Substitutions in a minibinder against FlgN

The target is the FlgN protein from Bacteroidota: MTKTLYDTGLETELQELYIQVTHWLQDISFLESETLFFRKGIDSYLPEATPPTDKSRFLLMINGQEKQLEALKIKISEFLTLIEPYISDLKKEMNFRLLEQYNNLQTELQELFADVRSTKKELFRYTKSTLSPANAIL

The starting design is a 69-residue helical minibinder: DIYYYALKVLDEVLGDGDGSDDLRDALQQAFLTILEPDDAVWDGEITRDEEETKIREALQKVLAARRAR

Co-folded model of the target and the binder:
């Protein structure tokens, strides 16, 4: 979704938070697609001579990330349910606990993005070195 | 977004089953291209357009190898 200054200036603070949180579910879906692709690539696209211990190392990282993605998806979904009454009943006052939960979820998602990106970089370096042994021959 | 599209296409081609040595090589190169980190774009080594072109070319090679089997 494209966020513009004009659009954000017309929405309430709580509605802005709600919209952002719904986009986090799209971010989770993106990361799930990436981790699945990494897993399949390790099984299918790496050379046959790839040491099993190297494959296991990457798969362990991906397994942990997939578990974290599922757990975070549940937390985000629960948070959306928790804030729904505040959106539908304008008399309900936003409290500091809800803002704290929002910030914690944002931090967890940012850390998970960083973890997946780090795995991608490690897998890139590994794959490049294994697919280019011929470059060592002049 | 060509990146997302590439993830789906490559998954579909892999799911079609065994291919020729040429298809396997093309898939391995496409895997490497998809894995290339954003750091190269950020560092100015390639532009965003060049990254998208690399991805598109990798997909074309996979699809061409698939047709030739």
């Amino acid at each position: 979704m494209t966020k513009t200054l004009y659009d954000t200036g017309l929405e309430t603070e709580l509605q802005e938070l709600y919209i952002q949180v719904t986009h986090w579910l799209q971010d989770i879906s993106f990361l799930e697609s990436e981790t699945l692709f990494f897993r399949k690539g390790i099984d299918s696209y790496l050379p046959e001579a790839t040491p099993p211990t190297d494959k296991s190392r990457f798969l362990l990282m991906i397994n942990g990330q997939e578990k974290q993605l599922e757990a975070l998806k549940i937390k985000i979904s629960e948070f959306l349910t928790l804030i729904e009454p505040y959106i539908s009943d304008l008399k309900k006052e936003m409290n500091f606990r809800l803002l704290e939960q929002y910030n914690n979820l944002q931090t967890e998602l940012q850390e998970l993005f960083a973890d997946v990106r780090s795995t991608k970089k490690e897998l890139f370096r590994y794959t490049k070195s294994t697919l280019s042994p011929a470059n060592a021959i002049l | 977004d060509i990146y997302y599209y590439a993830l789906k296409v490559l998954d579909e081609v892999l799911g079609d089953g065994d291919g020729s040595d040429d298809l396997r090589d093309a898939l391995q190169q496409a895997f490497l291209t998809i894995l290339e980190p954003d750091d190269a774009v950020w560092d100015g080594e390639i532009t965003r357009d060049e990254e998208e072109t690399k991805i598109r070319e990798a997909l074309q090679k996979v699809l061409a190898a698939r047709r030739a089997r």

The site spans two helical stretches of the target. One presents the aromatic residues Phe30, Phe37, Phe38 and Tyr45, along with Glu34 and Lys40. The other presents Leu123, Phe124, Thr127 and Leu131 beside the basic Arg117, Lys120 and Lys121. The starting binder meets this surface with its first two helices.

All structures and outcomes here are computed predictions, not measurements. Each step is compared with the parent, the best design up to that point.

1. Phenylalanine in place of Leu7 and isoleucine in place of Leu10, both in the binder's first helix, give a variant that scores below the parent. Each leucine rests against target Phe37. The replacements keep that contact and reach further, Phe7 to target Leu36 and Lys40 and Ile10 to target Tyr45. These broader contacts do not explain the decline, and neither substitution is kept.

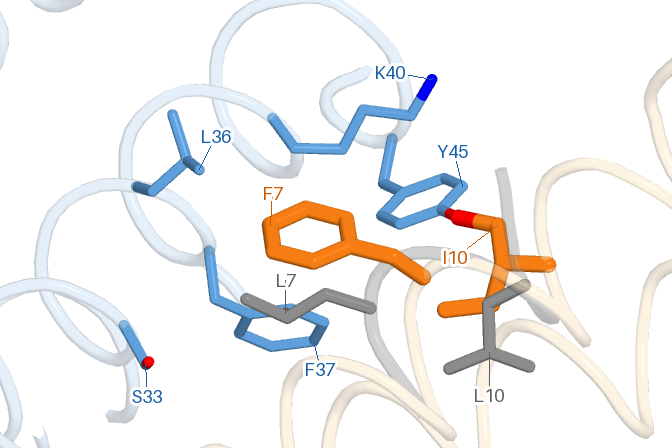
Phenylalanine in place of Leu7 and isoleucine in place of Leu10, with old side chains gray, new ones orange, and target residues, including Phe37, Lys40 and Tyr45, blue. Dashes in these pictures mark polar contacts in a single prediction; the text goes by what most predictions agree on, which may be fewer bonds.

2. The second helix takes phenylalanine in place of Gln29 and tyrosine in place of Leu35. The variant scores far below the parent and cannot be placed reliably on the target. Gln29 only grazes target Leu131, whereas Leu35 nestles among target Phe38, Leu123 and Phe124. A larger ring with a hydroxyl may fit that hydrophobic patch poorly, though either substitution could be responsible.

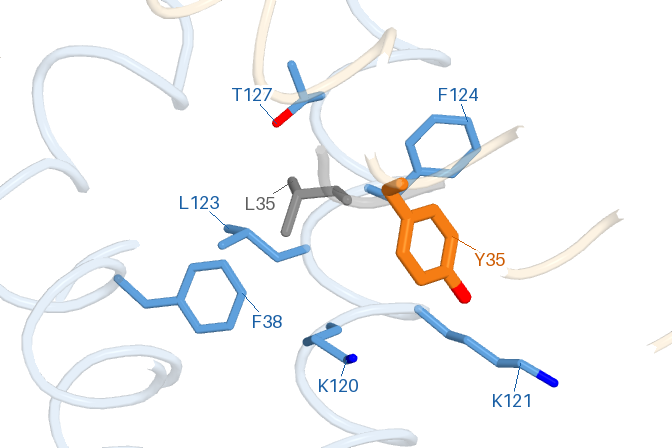
Tyrosine in place of Leu35, with target Phe38, Leu123 and Phe124.

3. With asparagine in place of Leu14, arginine in place of Gln28 and phenylalanine in place of Leu32, the modelled interface deteriorates. Asn14 hardly reaches target Tyr45, which the leucine lay against. Arg28 retains the hydrogen bond to that tyrosine's backbone but gives up packing against it and target Leu131. Phe32 loses target Phe124 and Lys128. Thinner packing at all three positions is a plausible cause.

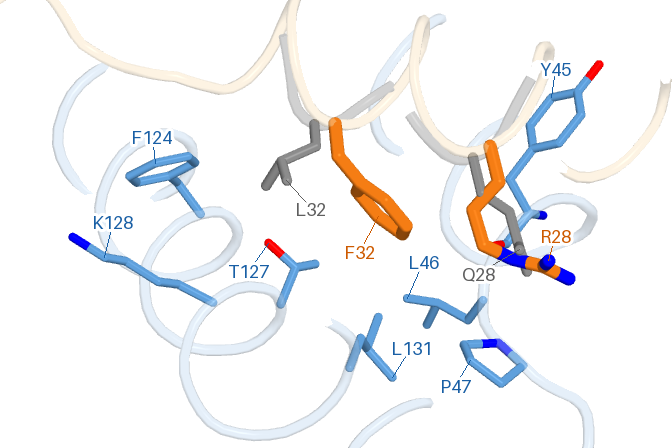
Arginine in place of Gln28 and phenylalanine in place of Leu32, with target Tyr45, Thr127 and Leu131.

4. Isoleucine in place of Gln28, together with tyrosine in place of Glu36, is predicted to be strongly deleterious, and no dependable binding arrangement emerges. An isoleucine side chain cannot supply glutamine's hydrogen bond to the backbone of target Tyr45, and tyrosine adds bulk where Glu36 meets target Phe124. Either might unsettle the second helix's fit.

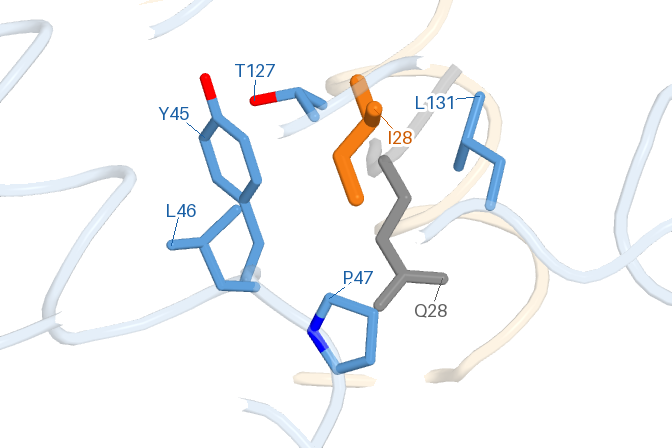
Isoleucine in place of Gln28, with target Tyr45, Leu46 and Leu131.

5. A variant with leucine in place of Tyr3 and histidine in place of Leu35 scores far below the parent. Its position on the target is uncertain, so only the old contacts offer clues. Tyr3 lies against target Phe30 and hydrogen-bonds to target Glu34 and Lys120, bonds that a leucine side chain cannot make. Histidine meanwhile brings polarity into the hydrophobic surroundings of Leu35.

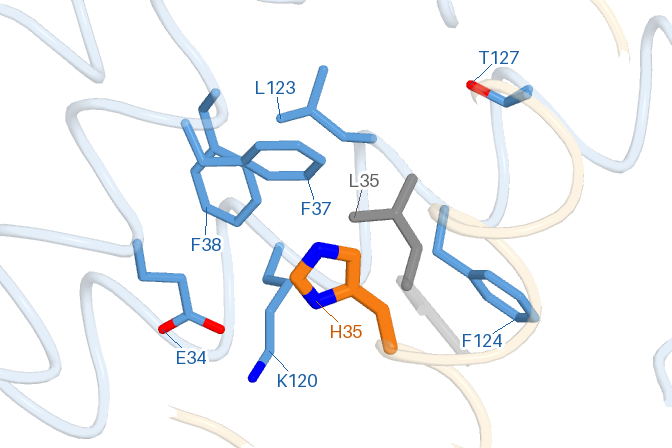
Histidine in place of Leu35, with target Phe38, Leu123 and Phe124.

6. Phenylalanine in place of Leu7 returns, now with arginine in place of Leu10, and the predicted effect is strongly negative. Phe7 keeps target Phe37 and adds target Lys40. Arg10 leaves target Phe37 for target Ser44 and Tyr45, hydrogen-bonding to the serine. Binder Tyr3 also loses target Phe30 and Lys120. This variant differs from step 1 only at position 10, which suggests that new hydrogen bonds there do not repay the loss of hydrophobic cover.

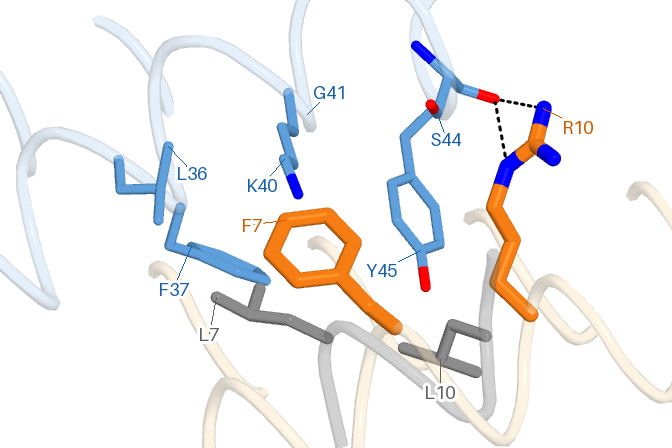
Phenylalanine in place of Leu7 and arginine in place of Leu10, with target Phe37, Ser44 and Tyr45.

7. The design with tryptophan in place of Leu7 and serine in place of Gln28 is expected to be a weaker binder. Trp7 meets target Leu36 and Lys40 instead of Phe37. Ser28 still touches target Leu131 but seems too short to retain glutamine's hydrogen bond and packing with target Tyr45, which binder Leu14 also leaves. The starting design remains the parent.

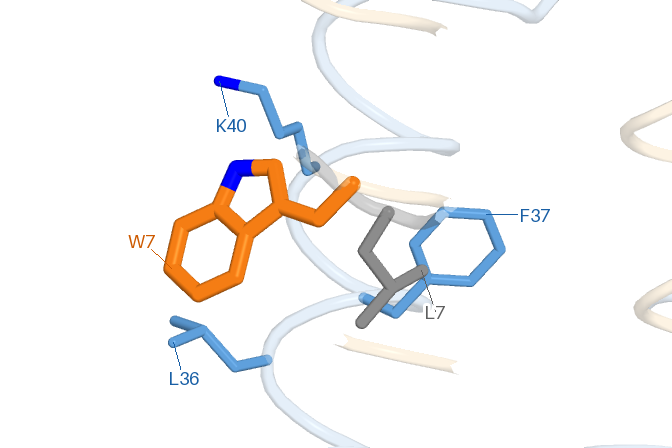
Tryptophan in place of Leu7, with target Leu36, Phe37 and Lys40.

8. With phenylalanine in place of Leu10 and asparagine in place of Trp42, the modelled interface improves greatly. Phe10 spans target Phe37 and Tyr45, where leucine reached only the former, although binder Leu14 and Asp11 lose some packing. Position 42 has no persistent target contact before or after. An aromatic ring linking two others is an appealing explanation, but removing the tryptophan may also contribute. Both substitutions pass into the new parent.

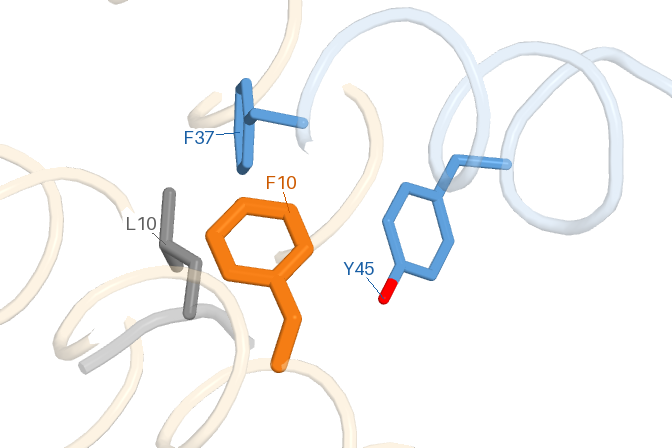
Phenylalanine in place of Leu10, with target Phe37 and Tyr45.

9. Arginine in place of Gln28, paired with valine in place of Asp39, is predicted to be deleterious. Arg28 stays against target Leu131 but loses the hydrogen bond to the backbone of target Tyr45. Asp39 only brushes target Arg117 and Lys121, and valine makes no lasting contact. Removing a negative charge near those basic residues may still carry a cost.

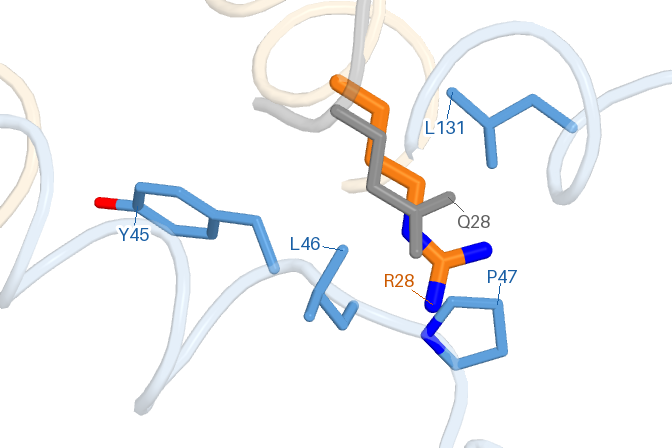
Arginine in place of Gln28, with target Tyr45, Pro47 and Leu131.

10. Arginine in place of Gln28 is next combined with phenylalanine in place of Leu32, and the variant scores below the parent. Arg28 loses both the backbone hydrogen bond and target Leu131, merely skimming target Tyr45. Leu32 lies across target Phe124, Thr127 and Lys128, of which Phe32 keeps only the threonine. Both side chains grow, yet cover less of the target.

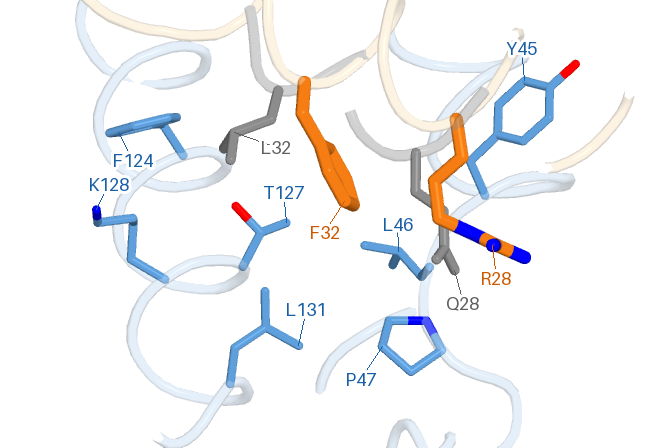
Arginine in place of Gln28 and phenylalanine in place of Leu32, with target Tyr45, Phe124 and Thr127.

11. Glutamine in place of Leu7, with phenylalanine in place of Leu32, is predicted to be about neutral, and the parent stays. Gln7 holds target Phe37 and Lys40 but drops target Leu36. Phe32 again keeps only target Thr127, while binder Asp1 gains target Phe30. Tolerance of Phe32 here casts suspicion on Arg28, common to steps 3, 9 and 10, though it is never tested alone.

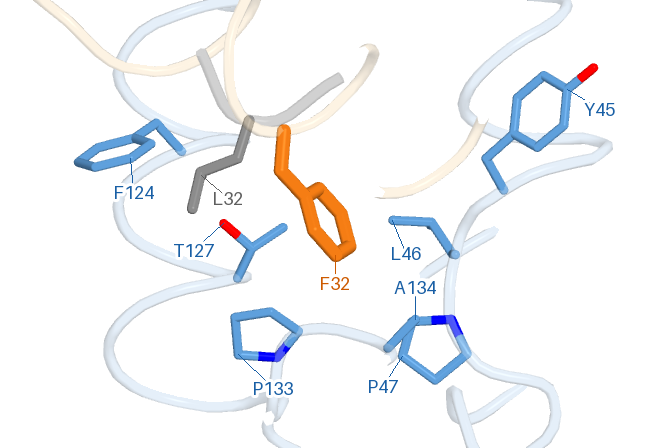
Phenylalanine in place of Leu32, with target Tyr45, Phe124 and Thr127.

12. This step puts aspartate in place of Tyr4, glutamate in place of Asp11 and alanine in place of Pro37. The predicted effect is positive. Asp4 hydrogen-bonds to target Ser33, which tyrosine simply leaned on. However, Glu11 loses the salt bridge to target Lys40, and Ala37 gives up proline's contacts with target Lys121 and Phe124. Elsewhere, binder Tyr3 gains target Phe38 and binder Leu14 regains target Tyr45. Removing a proline may let the second helix settle more favorably, but the contributions cannot be separated. All three are carried forward.

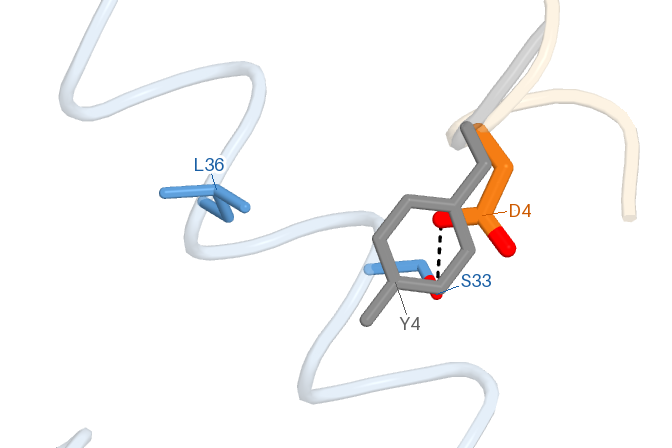
Aspartate in place of Tyr4, with target Ser33 and Leu36.

13. The design with asparagine in place of Leu14 and tyrosine in place of Phe31 is expected to be a stronger binder and becomes the parent. Asn14 lies against target Tyr45, as leucine did. Tyr31 retains target Phe37, Phe38, Gly41 and Tyr45, loses target Leu46 and Thr127, and adds a hydrogen bond to the backbone of target Phe38. The gain may come from a hydroxyl finding a partner while its ring stays packed, although Asn14 could share the credit.

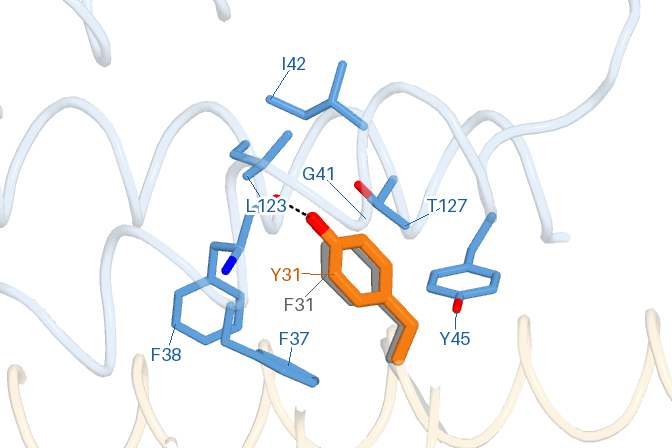
Tyrosine in place of Phe31, with target Phe37, Phe38, Gly41 and Tyr45.

14. With leucine in place of Ala6, serine in place of Asn14 and glutamine in place of Asp38, the modelled interface deteriorates sharply. Leu6 touches target Phe37 just as alanine does. Gln38 turns a like-charge approach to target Glu34 into a hydrogen bond, but trades the salt bridge with target Lys120 for a hydrogen bond and leaves target Phe38. Target Tyr45 loses packing from binder positions 14 and 27 and the bond from Gln28. These losses may outweigh the relieved repulsion.

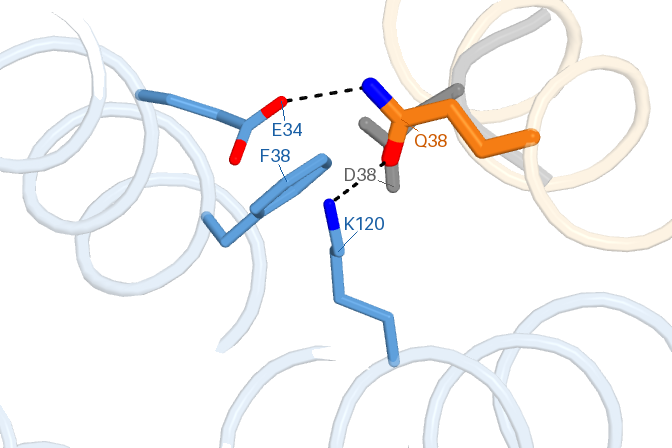
Glutamine in place of Asp38, with target Glu34, Phe38 and Lys120.

15. Leucine in place of Phe10 and glutamate in place of Asn42 yield a variant that scores below the parent. Glu42 adds a salt bridge to asparagine's contact with target Arg117. Leu10 keeps target Phe37 but exchanges target Tyr45 for Lys40, and binder Asn14 and Leu27 also leave that tyrosine. As in step 8, the result is consistent with a preference for a ring at position 10, though position 42 changes both times.

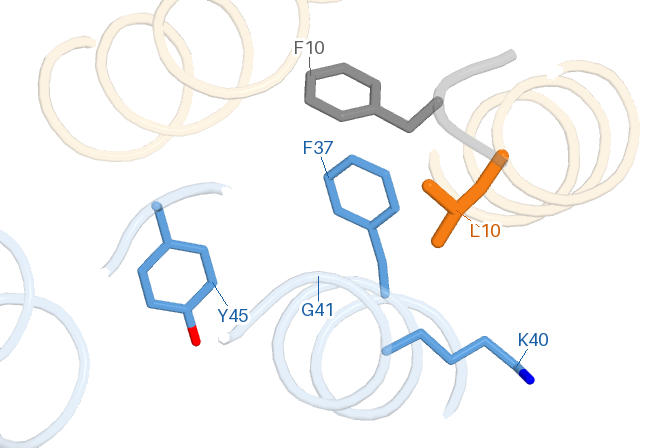
Leucine in place of Phe10, with target Phe37, Lys40 and Tyr45.

16. The second helix takes lysine in place of Arg24, phenylalanine in place of Leu27 and leucine in place of Ile34. The predicted effect is strongly negative. Lys24 lacks arginine's hydrogen bond to the backbone of target Leu46, and Leu34 keeps target Phe37 but loses Phe38. Phe27 extends from target Tyr45 to Phe37 while binder Phe10 loses the latter, suggesting that the two rings compete for room.

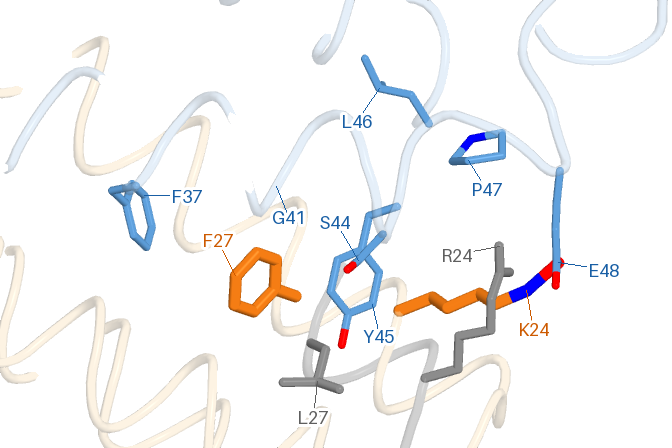
Lysine in place of Arg24 and phenylalanine in place of Leu27, with target Phe37, Tyr45 and Leu46.

17. Aspartate in place of Leu35, with serine in place of Asn42, is predicted to be strongly deleterious, and the complex cannot be modelled with confidence. In the parent, Leu35 sits among target Phe38, Leu123, Phe124 and Thr127, and Asn42 touches target Arg117. Burying a charge in that largely hydrophobic patch is the likelier problem, though the serine is not ruled out.

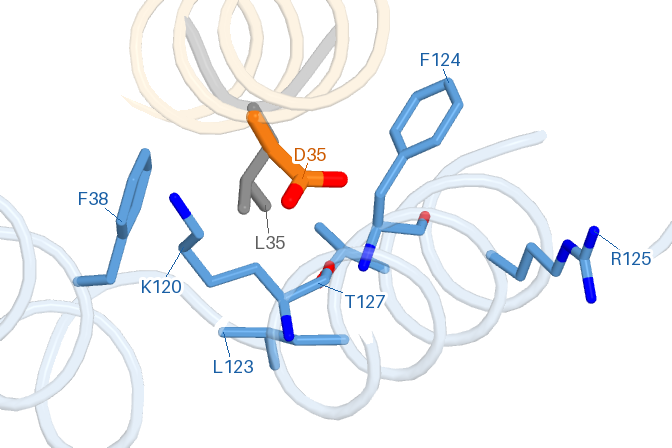
Aspartate in place of Leu35, with target Phe38, Leu123, Phe124 and Thr127.

The best design overall comes from step 13 and scores far above the start, with a confidently predicted interface. It carries Asp4, Phe10, Glu11, Asn14, Tyr31, Ala37 and Asn42: DIYDYALKVFEEVNGDGDGSDDLRDALQQAYLTILEADDAVNDGEITRDEEETKIREALQKVLAARRAR

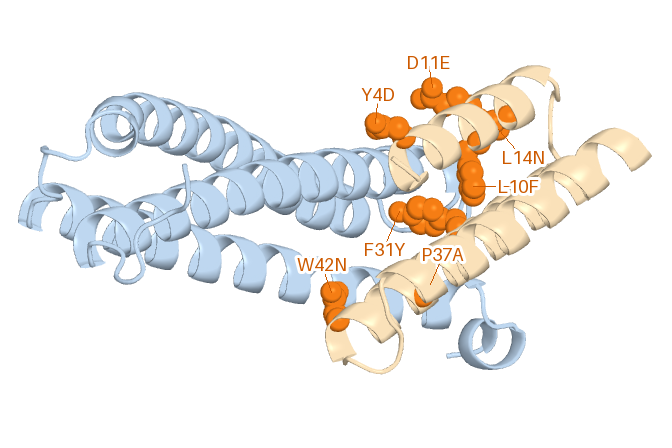
The final complex, with the target pale blue, the binder pale orange and side chains that differ from the start as orange spheres.

The predictions favor a binder that covers target Phe37, Phe38 and Tyr45 with well-placed rings: Tyr3, Phe10 and Tyr31. Aliphatic residues at binder positions 7, 27 and 34 fill in around them, while Leu32 and Leu35 cover the patch around target Phe124 and Thr127. The favored polar groups have specific partners. Binder Arg24, Gln28 and Tyr31 hydrogen-bond to the target backbone, Asp4 bonds to target Ser33, and aspartates at 38, 39 and 43 pair with target Lys120 or Lys121. A second helix without proline may also help.

Because substitutions always come in groups, what to avoid is inferred from patterns. Every variant with tyrosine, histidine or aspartate at binder position 35 scores far lower, and every variant replacing Gln28 scores lower. The predictions also disfavor designs with arginine at 10 or bulky rings at 7 or 27, and they do not reward an extra salt bridge or hydrogen bond when it comes with lost packing on target Phe37 or Tyr45.